# Fitting a nanobody to a HicA family toxin

How can one binding surface accommodate a greasy side chain, an acid and a base that all lie close together? This site poses that problem: a helix displays leucine among glutamate, histidine and glutamine, a nearby loop carries an arginine, and a strand offers hydroxyl and backbone groups for hydrogen bonding. The target is a bacterial HicA family toxin from a type II toxin-antitoxin system, and the binder is a nanobody of 120 residues.

Target sequence: MKLPRDLTGDELLRGLKRIGYLLERQAGSHMILKCDSPRTHSVTVPNHKPIKVGTLSSILHEIALQRSLSVEALLGELKL

Starting nanobody: QVQLVESGGGLVQAGGSLRLSCAASGFIPGITITGWYRQAPGKQRELVAAIHSDGGTKYADFVEGRFTISRGNAKNTVYLQMNSLSVEDTAVYYCATLRRVGEYHTKLYWGQGTQVTVSS

In silico complex, binder last:
């Protein structure tokens, strides 16, 4: 799987908003997003330029599990 | 630190069955979701099934009817019963467990994987 190499936190946020995530609050260098689908959950995205690839992979797998998707399917929905 | 351990993989003929297990090596508080993923050579890791802490389940479309995810009586083990296996199910199967850490943070654990090989 090929992840975006230079993705910023703001770019990831825009993708997540497209699929129902809303910025709930920002705590220092972290943005806390909330989504109600399929179940209410929160995700933390670092406000980095860029997000390290390892960190990005971790975040994407977490979101994919929350939404019962593969990471590949999630990337397609995010349209980054 | 706590690790997830998969077991139950192996070689099976098409049409056969396998039961995979995912056990934590220790206590993981605040588990919200456990899922099974698989990865075939040259392919992306894809979701197979997930079970939420409230018992709700979800299956990938390719699974429908053939696999069942469940939790053991002690609730420290999650199973994937796989029936009617075909060659296309050949992959390394991984379990992943997500726990809540505080109000806004989570931690994701991965197992090392167990090989499932389906021969025609």
């Amino acid at each position: 799987m090929k992840l975006p190499r230079d993705l910023t936190g703001d770019e990831l946020l825009r993708g997540l908003k497209r699929i129902g995530y809303l910025l709930e609050r920002q705590a220092g260098s972290h943005m806390i997003l909330k989504c109600d689908s399929p179940r209410t959950h929160s995700v933390t995205v670092p406000n980095h330029k860029p997000i390290k690839v390892g960190t990005l992979s971790s975040i994407l797998h977490e979101i994919a599990l929350q939404r019962s998707l593969s990471v590949e399917a999630l990337l397609g929905e995010l349209k980054l | 630190q706590v690790q997830l351990v998969e077991s139950g993989g192996g070689l099976v003929q098409a049409g056969g069955s396998l039961r995979l297990s995912c056990a934590a090596s220790g206590f993981i508080p605040g588990i919200t979701i456990t899922g099974w993923y698989r990865q075939a050579p040259g392919k992306q890791r894809e979701l197979v099934a997930a079970i939420h802490s409230d018992g709700g389940t979800k299956y990938a479309d390719f699974v429908e009817g053939r696999f069942t995810i469940s939790r053991g009586n002690a609730k420290n083990t999650v199973y994937l019963q796989m029936n009617s296996l075909s060659v296309e199910d050949t992959a390394v199967y991984y379990c992943a467990t997500l726990r809540r850490v505080g109000e806004y943070h989570t931690k994701l654990y991965w197992g090392q994987g167990t090989q499932v090989t389906v021969s025609s």

Nothing here is measured in a laboratory; every structure and outcome is a computer prediction. Residues are numbered sequentially along each chain rather than by an antibody scheme. Each variant carries one mutation in the nanobody and is compared with the running best, which at first is the starting design.

## CDR2 and the target's loops

Binder K58, in CDR2, rests against target S68. What follows from mutating K to N at position 58?

Result: Predicted binding is essentially unchanged, and the starting design stays. The shorter asparagine only grazes target S68, which suggests that this design depends little on the lysine's reach or charge.

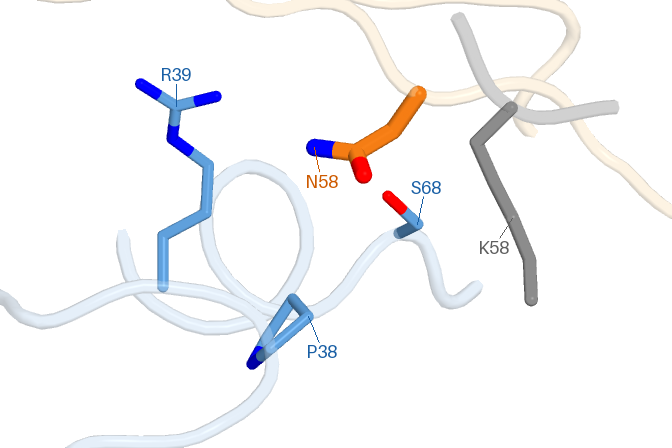
K to N at position 58, with the old side chain in gray, the new one in orange, and target P38, R39 and S68 in blue. In every panel, a dashed line is a polar contact in that particular model; only those that persist from model to model count as bonds in the text.

Binder G56, also in CDR2, makes only faint contact with target R39. What does G to R at position 56 do?

Result: The mutation is predicted to be neutral and is not kept. The arginine finds no lasting partner, although binder Y37 gains a hydrogen bond to the backbone of target L69. The added charge probably stays in solvent.

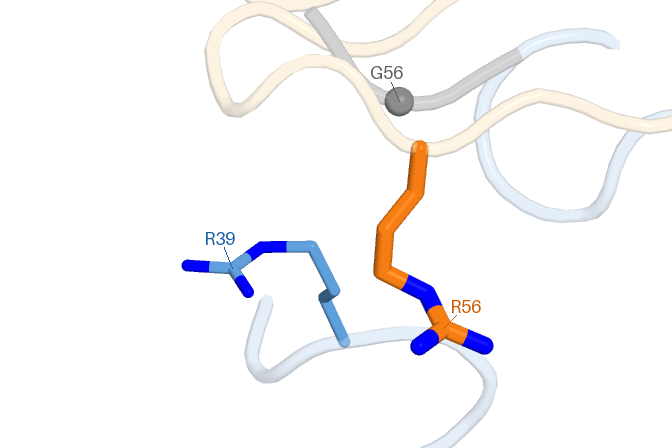
G to R at position 56, shown with target R39.

Binder H52 of CDR2 lies against target R39. How does H to E at position 52 fare?

Result: Predicted binding stays about the same, so histidine remains. The variant cannot be placed on the target with confidence, leaving it unknown whether the glutamate pairs with the arginine.

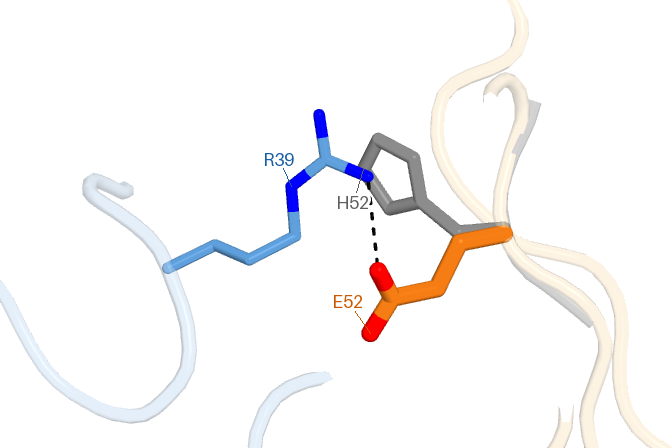
H to E at position 52, shown with target R39.

## Along the target's helix

Binder G35, in CDR1, just brushes target L65. What happens with G to L at position 35?

Result: Predicted binding is weaker, and glycine stays. No reliable arrangement of the complex emerges. One possibility is that the absence of a side chain here lets the target's helix come close.

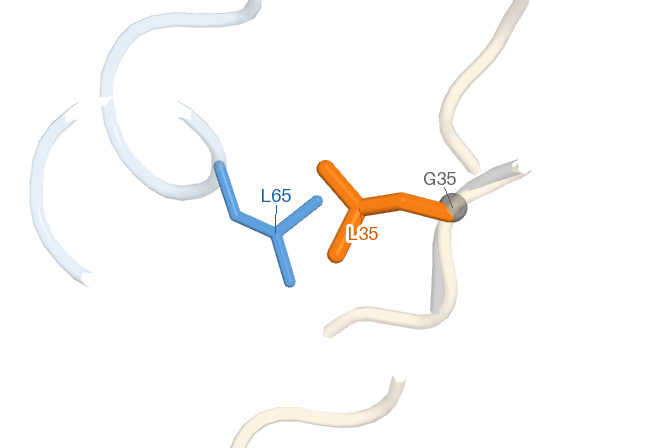
G to L at position 35, overlaid on the earlier design's pose, with target L65.

Binder I33, also in CDR1, contacts target L65 and Q66. What is the effect of I to E at position 33?

Result: This mutation is expected to reduce affinity and is dropped. The modelled complex is too uncertain to give contacts, but a carboxylate beside a leucine would plausibly lose water without gaining a compensating partner.

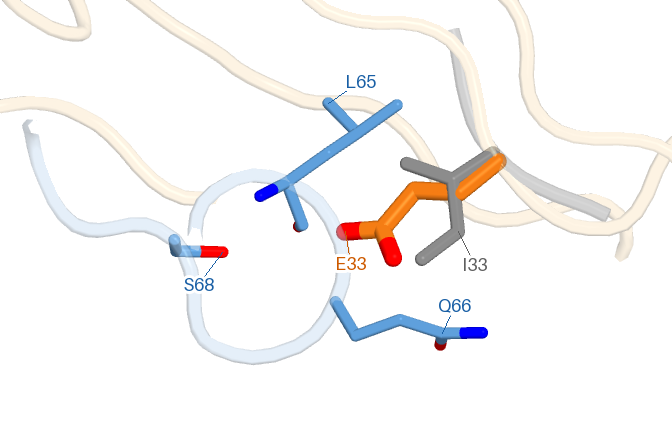
I to E at position 33, with target L65, Q66 and S68.

Binder L108, in CDR3, leans on target H61. How does the interface respond to L to E at position 108?

Result: The change is predicted to be deleterious, so leucine is retained. With no dependable placement of the variant, the cause is open. Glutamate may give up nonpolar contact with the histidine ring while bringing negative charge near target E62.

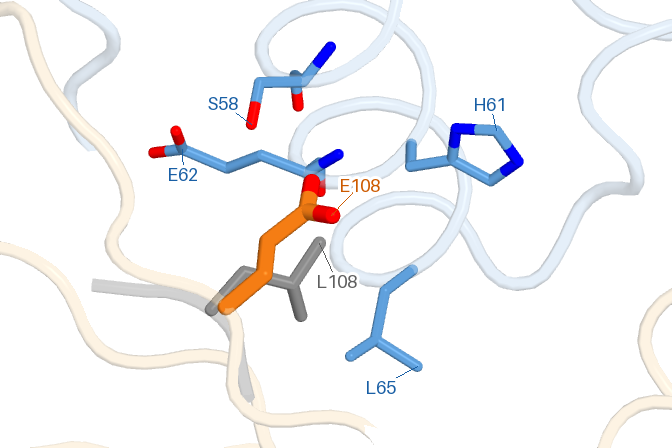
L to E at position 108, overlaid on the earlier design's pose, with target S58, H61, E62 and L65.

The running best still has I33 against target L65 and Q66. What comes of I to N at position 33?

Result: Predicted binding is much stronger, and this variant becomes the running best. N33 keeps the contact with target L65 but not Q66. Elsewhere, binder Y37 gains a hydrogen bond to the backbone of target L69, and binder D54 settles against target R39. A compact, uncharged amide may let the surfaces seat better than either branched isoleucine or charged glutamate does. The Y37 bond alone is an unlikely explanation, since it also appears in the neutral variant at position 56.

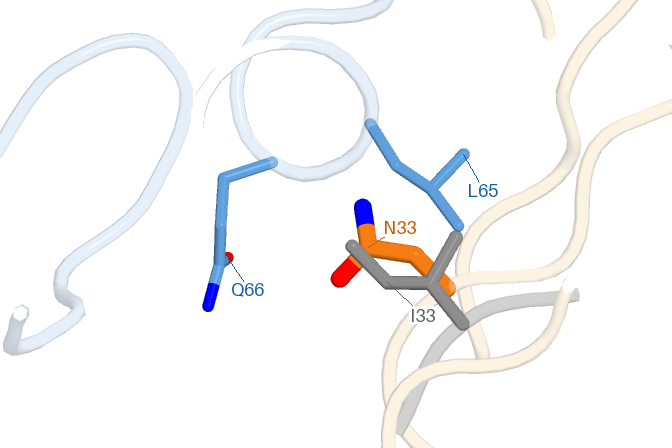
I to N at position 33, with target L65 and Q66.

## Around target R39 and S68

In the new running best, binder H52 both touches target R39 and forms a hydrogen bond with it. What does H to D at position 52 bring?

Result: Predicted binding is greatly reduced, and histidine stays. The loss comes even though D52 keeps the contact and forms a salt bridge with target R39. Binder N33 also gains a hydrogen bond to the backbone of target L65, and binder L47 reaches target S70, but binder T106 loses its hydrogen bond to target E62. An attractive local pairing may therefore shift the nanobody at the expense of CDR3.

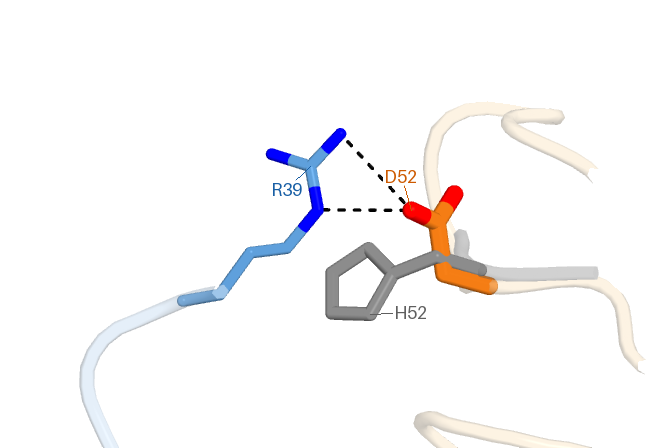
H to D at position 52, shown with target R39.

Binder K58 still sits against target S68. How does K to L at position 58 turn out?

Result: The mutation is predicted to weaken binding sharply and is discarded. There is no trustworthy structure to interpret, though a branched hydrocarbon may be a poor substitute for flexible, charged lysine beside this serine.

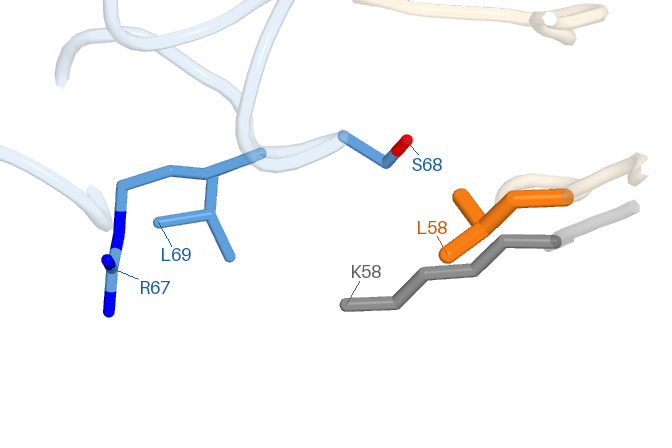
K to L at position 58, with target R67, S68 and L69.

## The CDR3 and CDR2 sides of the interface

Binder T106, in CDR3, forms a hydrogen bond with target E62. What is the outcome of T to N at position 106?

Result: This mutation is expected to enhance affinity, and it joins N33 in the running best. N106 preserves the hydrogen bond to target E62, packs against that residue, and adds a hydrogen bond to the backbone of target S42. Binder L98 loses contact with target L65. The amide reaches farther than threonine's hydroxyl and can both donate and accept, which probably lets it link the target's helix and strand.

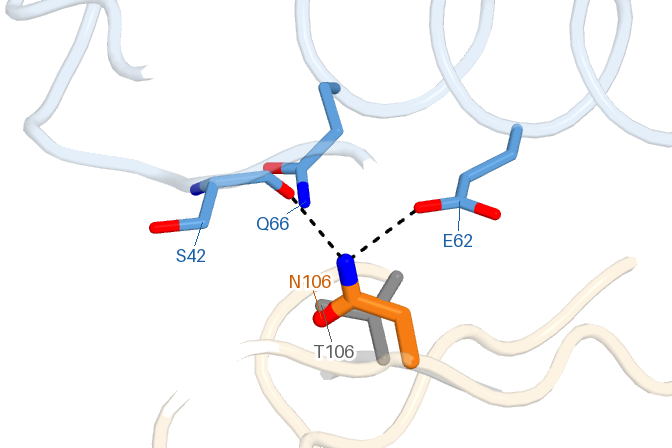
T to N at position 106, with target S42, E62 and Q66.

Binder R100, in CDR3, has no persistent contact with the target. What results from R to K at position 100?

Result: No appreciable change in affinity is predicted, and arginine stays. Lysine likewise finds no partner, so the swap appears to preserve the charge while leaving the interface alone.

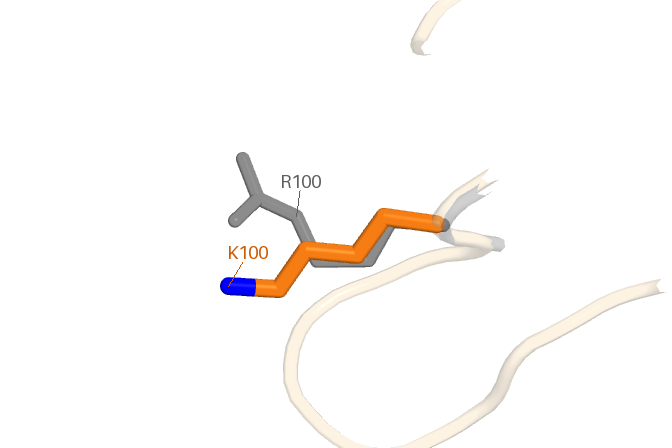
R to K at position 100, with no target residue near enough to draw.

Binder D54, in CDR2, lies against target R39 and forms a salt bridge with it. What does D to W at position 54 do?

Result: Predicted binding is far weaker, so aspartate is kept. Tryptophan still contacts target R39, but the salt bridge disappears, as does the hydrogen bond from binder H52 to that arginine. The backbone of binder Y104 gains a hydrogen bond to target T44, apparently too little to compensate. The aspartate may both attract the arginine and position it for H52.

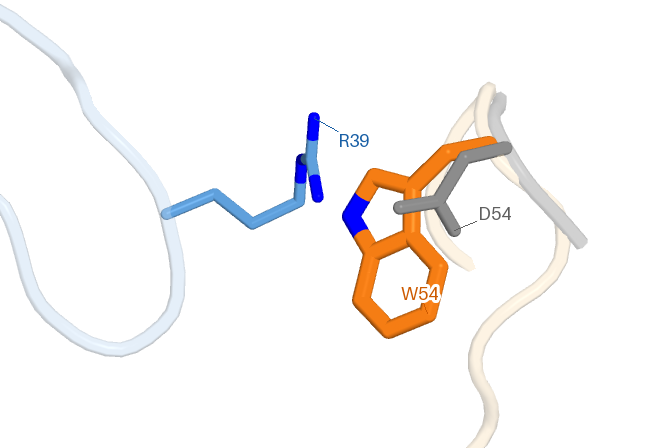
D to W at position 54, shown with target R39.

Binder Y104, in CDR3, rests on target strand residues R25 and I32. How does Y to T at position 104 compare?

Result: The variant is predicted to bind about equally well and is not adopted. T104 keeps the contact with target I32, gives up target R25, and bonds through its backbone to target T44, while binder H105 loses its own hydrogen bond to that residue. These gains and losses may roughly cancel.

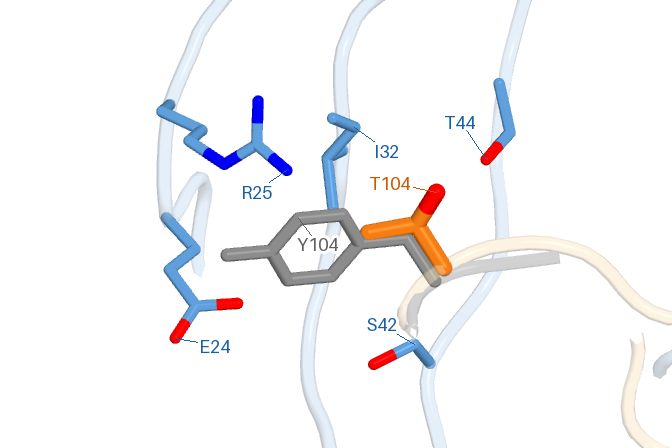
Y to T at position 104, with target E24, R25, I32, S42 and T44.

## Target L65 and the neighboring loop

With N33 and N106 in place, binder G35 still makes only glancing contact with target L65. What does G to L at position 35 do in this setting?

Result: Predicted binding is much weaker, and the running best stands. Once again the complex has no well-defined arrangement, consistent with leucine crowding the helix, though not proof of it.

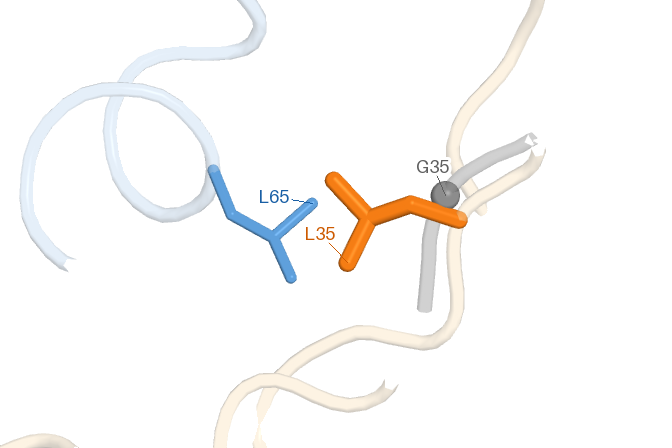
G to L at position 35, superimposed on the earlier design's pose, with target L65.

Binder K58 continues to contact target S68. What is the effect of K to N at position 58 in the current running best?

Result: This time the mutation is predicted to be strongly deleterious, and lysine stays. N58 still touches target S68, but binder H105 loses both its hydrogen bond and its packing with target T44. The local contacts do not explain that change in CDR3. Since the same mutation is neutral in the starting design, the value of lysine seems to depend on how the rest of the nanobody sits.

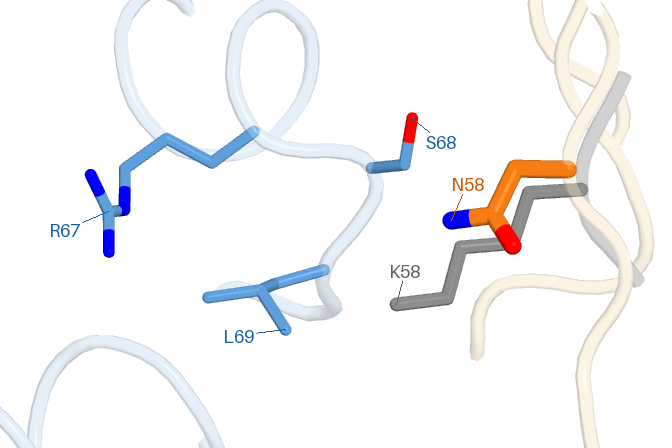
K to N at position 58, with target R67, S68 and L69.

## The helix and the adjacent strand

Binder L98, in CDR3, lies against target E62 and Q66. What follows from L to H at position 98?

Result: A large drop in affinity is predicted, so leucine remains. The variant's placement is uncertain. Leucine may fit the nonpolar stems of these two target side chains in a way that a flat, polar ring cannot.

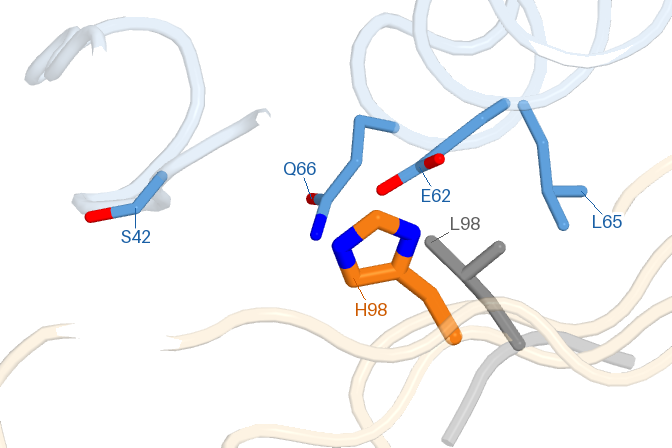
L to H at position 98, with target S42, E62, L65 and Q66.

Binder N106 links target E62 and the backbone of target S42 through hydrogen bonds. How does N to E at position 106 fare?

Result: The mutation is expected to reduce affinity greatly and is not carried forward. E106 gives up both partners and bonds to target Q66 instead. Binder N33 also gains a hydrogen bond to target Q66, while binder L98 and L108 pick up contacts with target L65 and E62, respectively. Repulsion from target E62 and loss of the link to the strand probably outweigh these additions.

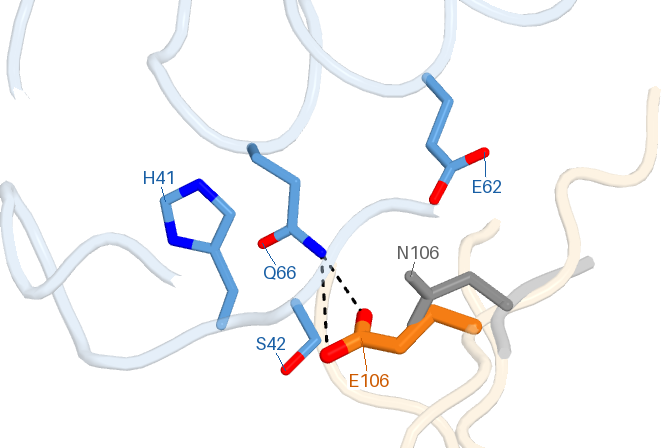
N to E at position 106, with target H41, S42, E62 and Q66.

Binder E103, in CDR3, only skims target S42. What comes of E to N at position 103?

Result: Predicted binding is effectively unchanged, and glutamate stays. Asparagine makes the same marginal contact, suggesting that charge matters little at this edge.

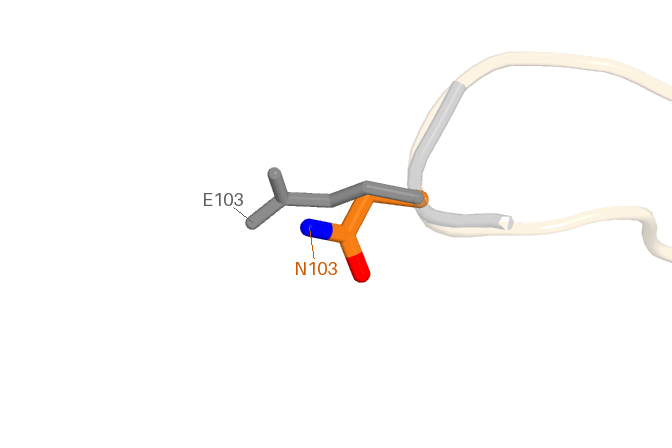
E to N at position 103, with no target residue close enough to show.

Binder G35 remains just within reach of target L65. What happens with G to I at position 35?

Result: The mutation is predicted to weaken binding substantially, so glycine is retained. Isoleucine does pack against target L65, but binder Q44 loses contact with target M1, and binder H105 loses its packing and hydrogen bond with target T44. Together with the leucine variants, this suggests that bulk here acts as a wedge, making a local contact while lifting other regions away.

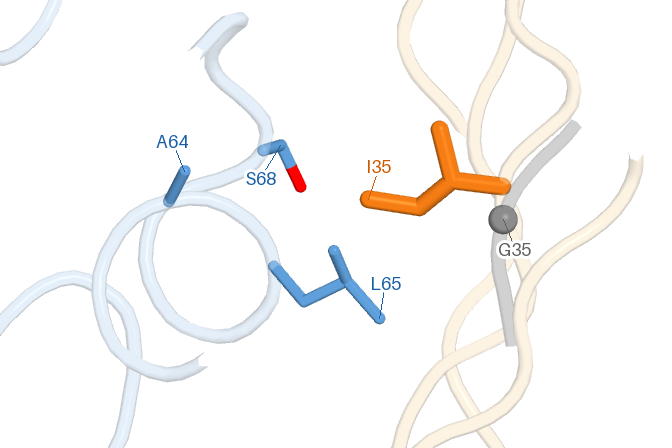
G to I at position 35, with target A64, L65 and S68.

## The whole interface

The best design overall carries I to N at position 33 and T to N at position 106. Its predicted binding is much stronger than that of the starting nanobody, and the interface is modelled with moderate confidence.

Final nanobody: QVQLVESGGGLVQAGGSLRLSCAASGFIPGITNTGWYRQAPGKQRELVAAIHSDGGTKYADFVEGRFTISRGNAKNTVYLQMNSLSVEDTAVYYCATLRRVGEYHNKLYWGQGTQVTVSS

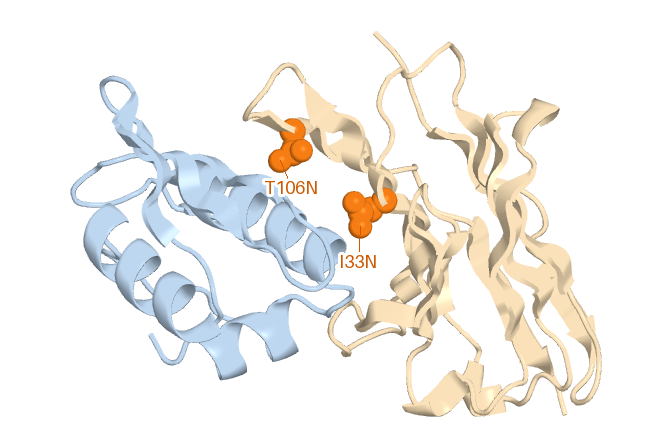
The final complex, with the target in pale blue, the binder in pale orange, and the mutated side chains N33 and N106 as orange spheres.

Along the target's helix, the predictions favor compact, neutral amides at two binder positions: N33 beside target L65, and N106 between target E62 and S42. Nearby they favor leucine at 98 and 108, against target E62, Q66 and H61, and glycine at 35. At the target's loops, they favor binder D54 with H52 around target R39 and, in the improved designs, binder K58 beside target S68.

The modelled interface also includes binder H105 at target T44 and the framework residues Y37, Q44, L47 and W110, although no variant tests them. Binder positions 56, 100, 103 and 104 each tolerate the one substitution tried.

The predictions argue against bulky side chains at 35, glutamate at 33, 106 or 108, histidine at 98, aspartate at 52, and tryptophan in place of the acid at 54. Above all, they favor side chains that fit without disturbing the rest of the interface, since a new salt bridge or hydrophobic contact can accompany much weaker predicted binding when hydrogen bonds are lost elsewhere.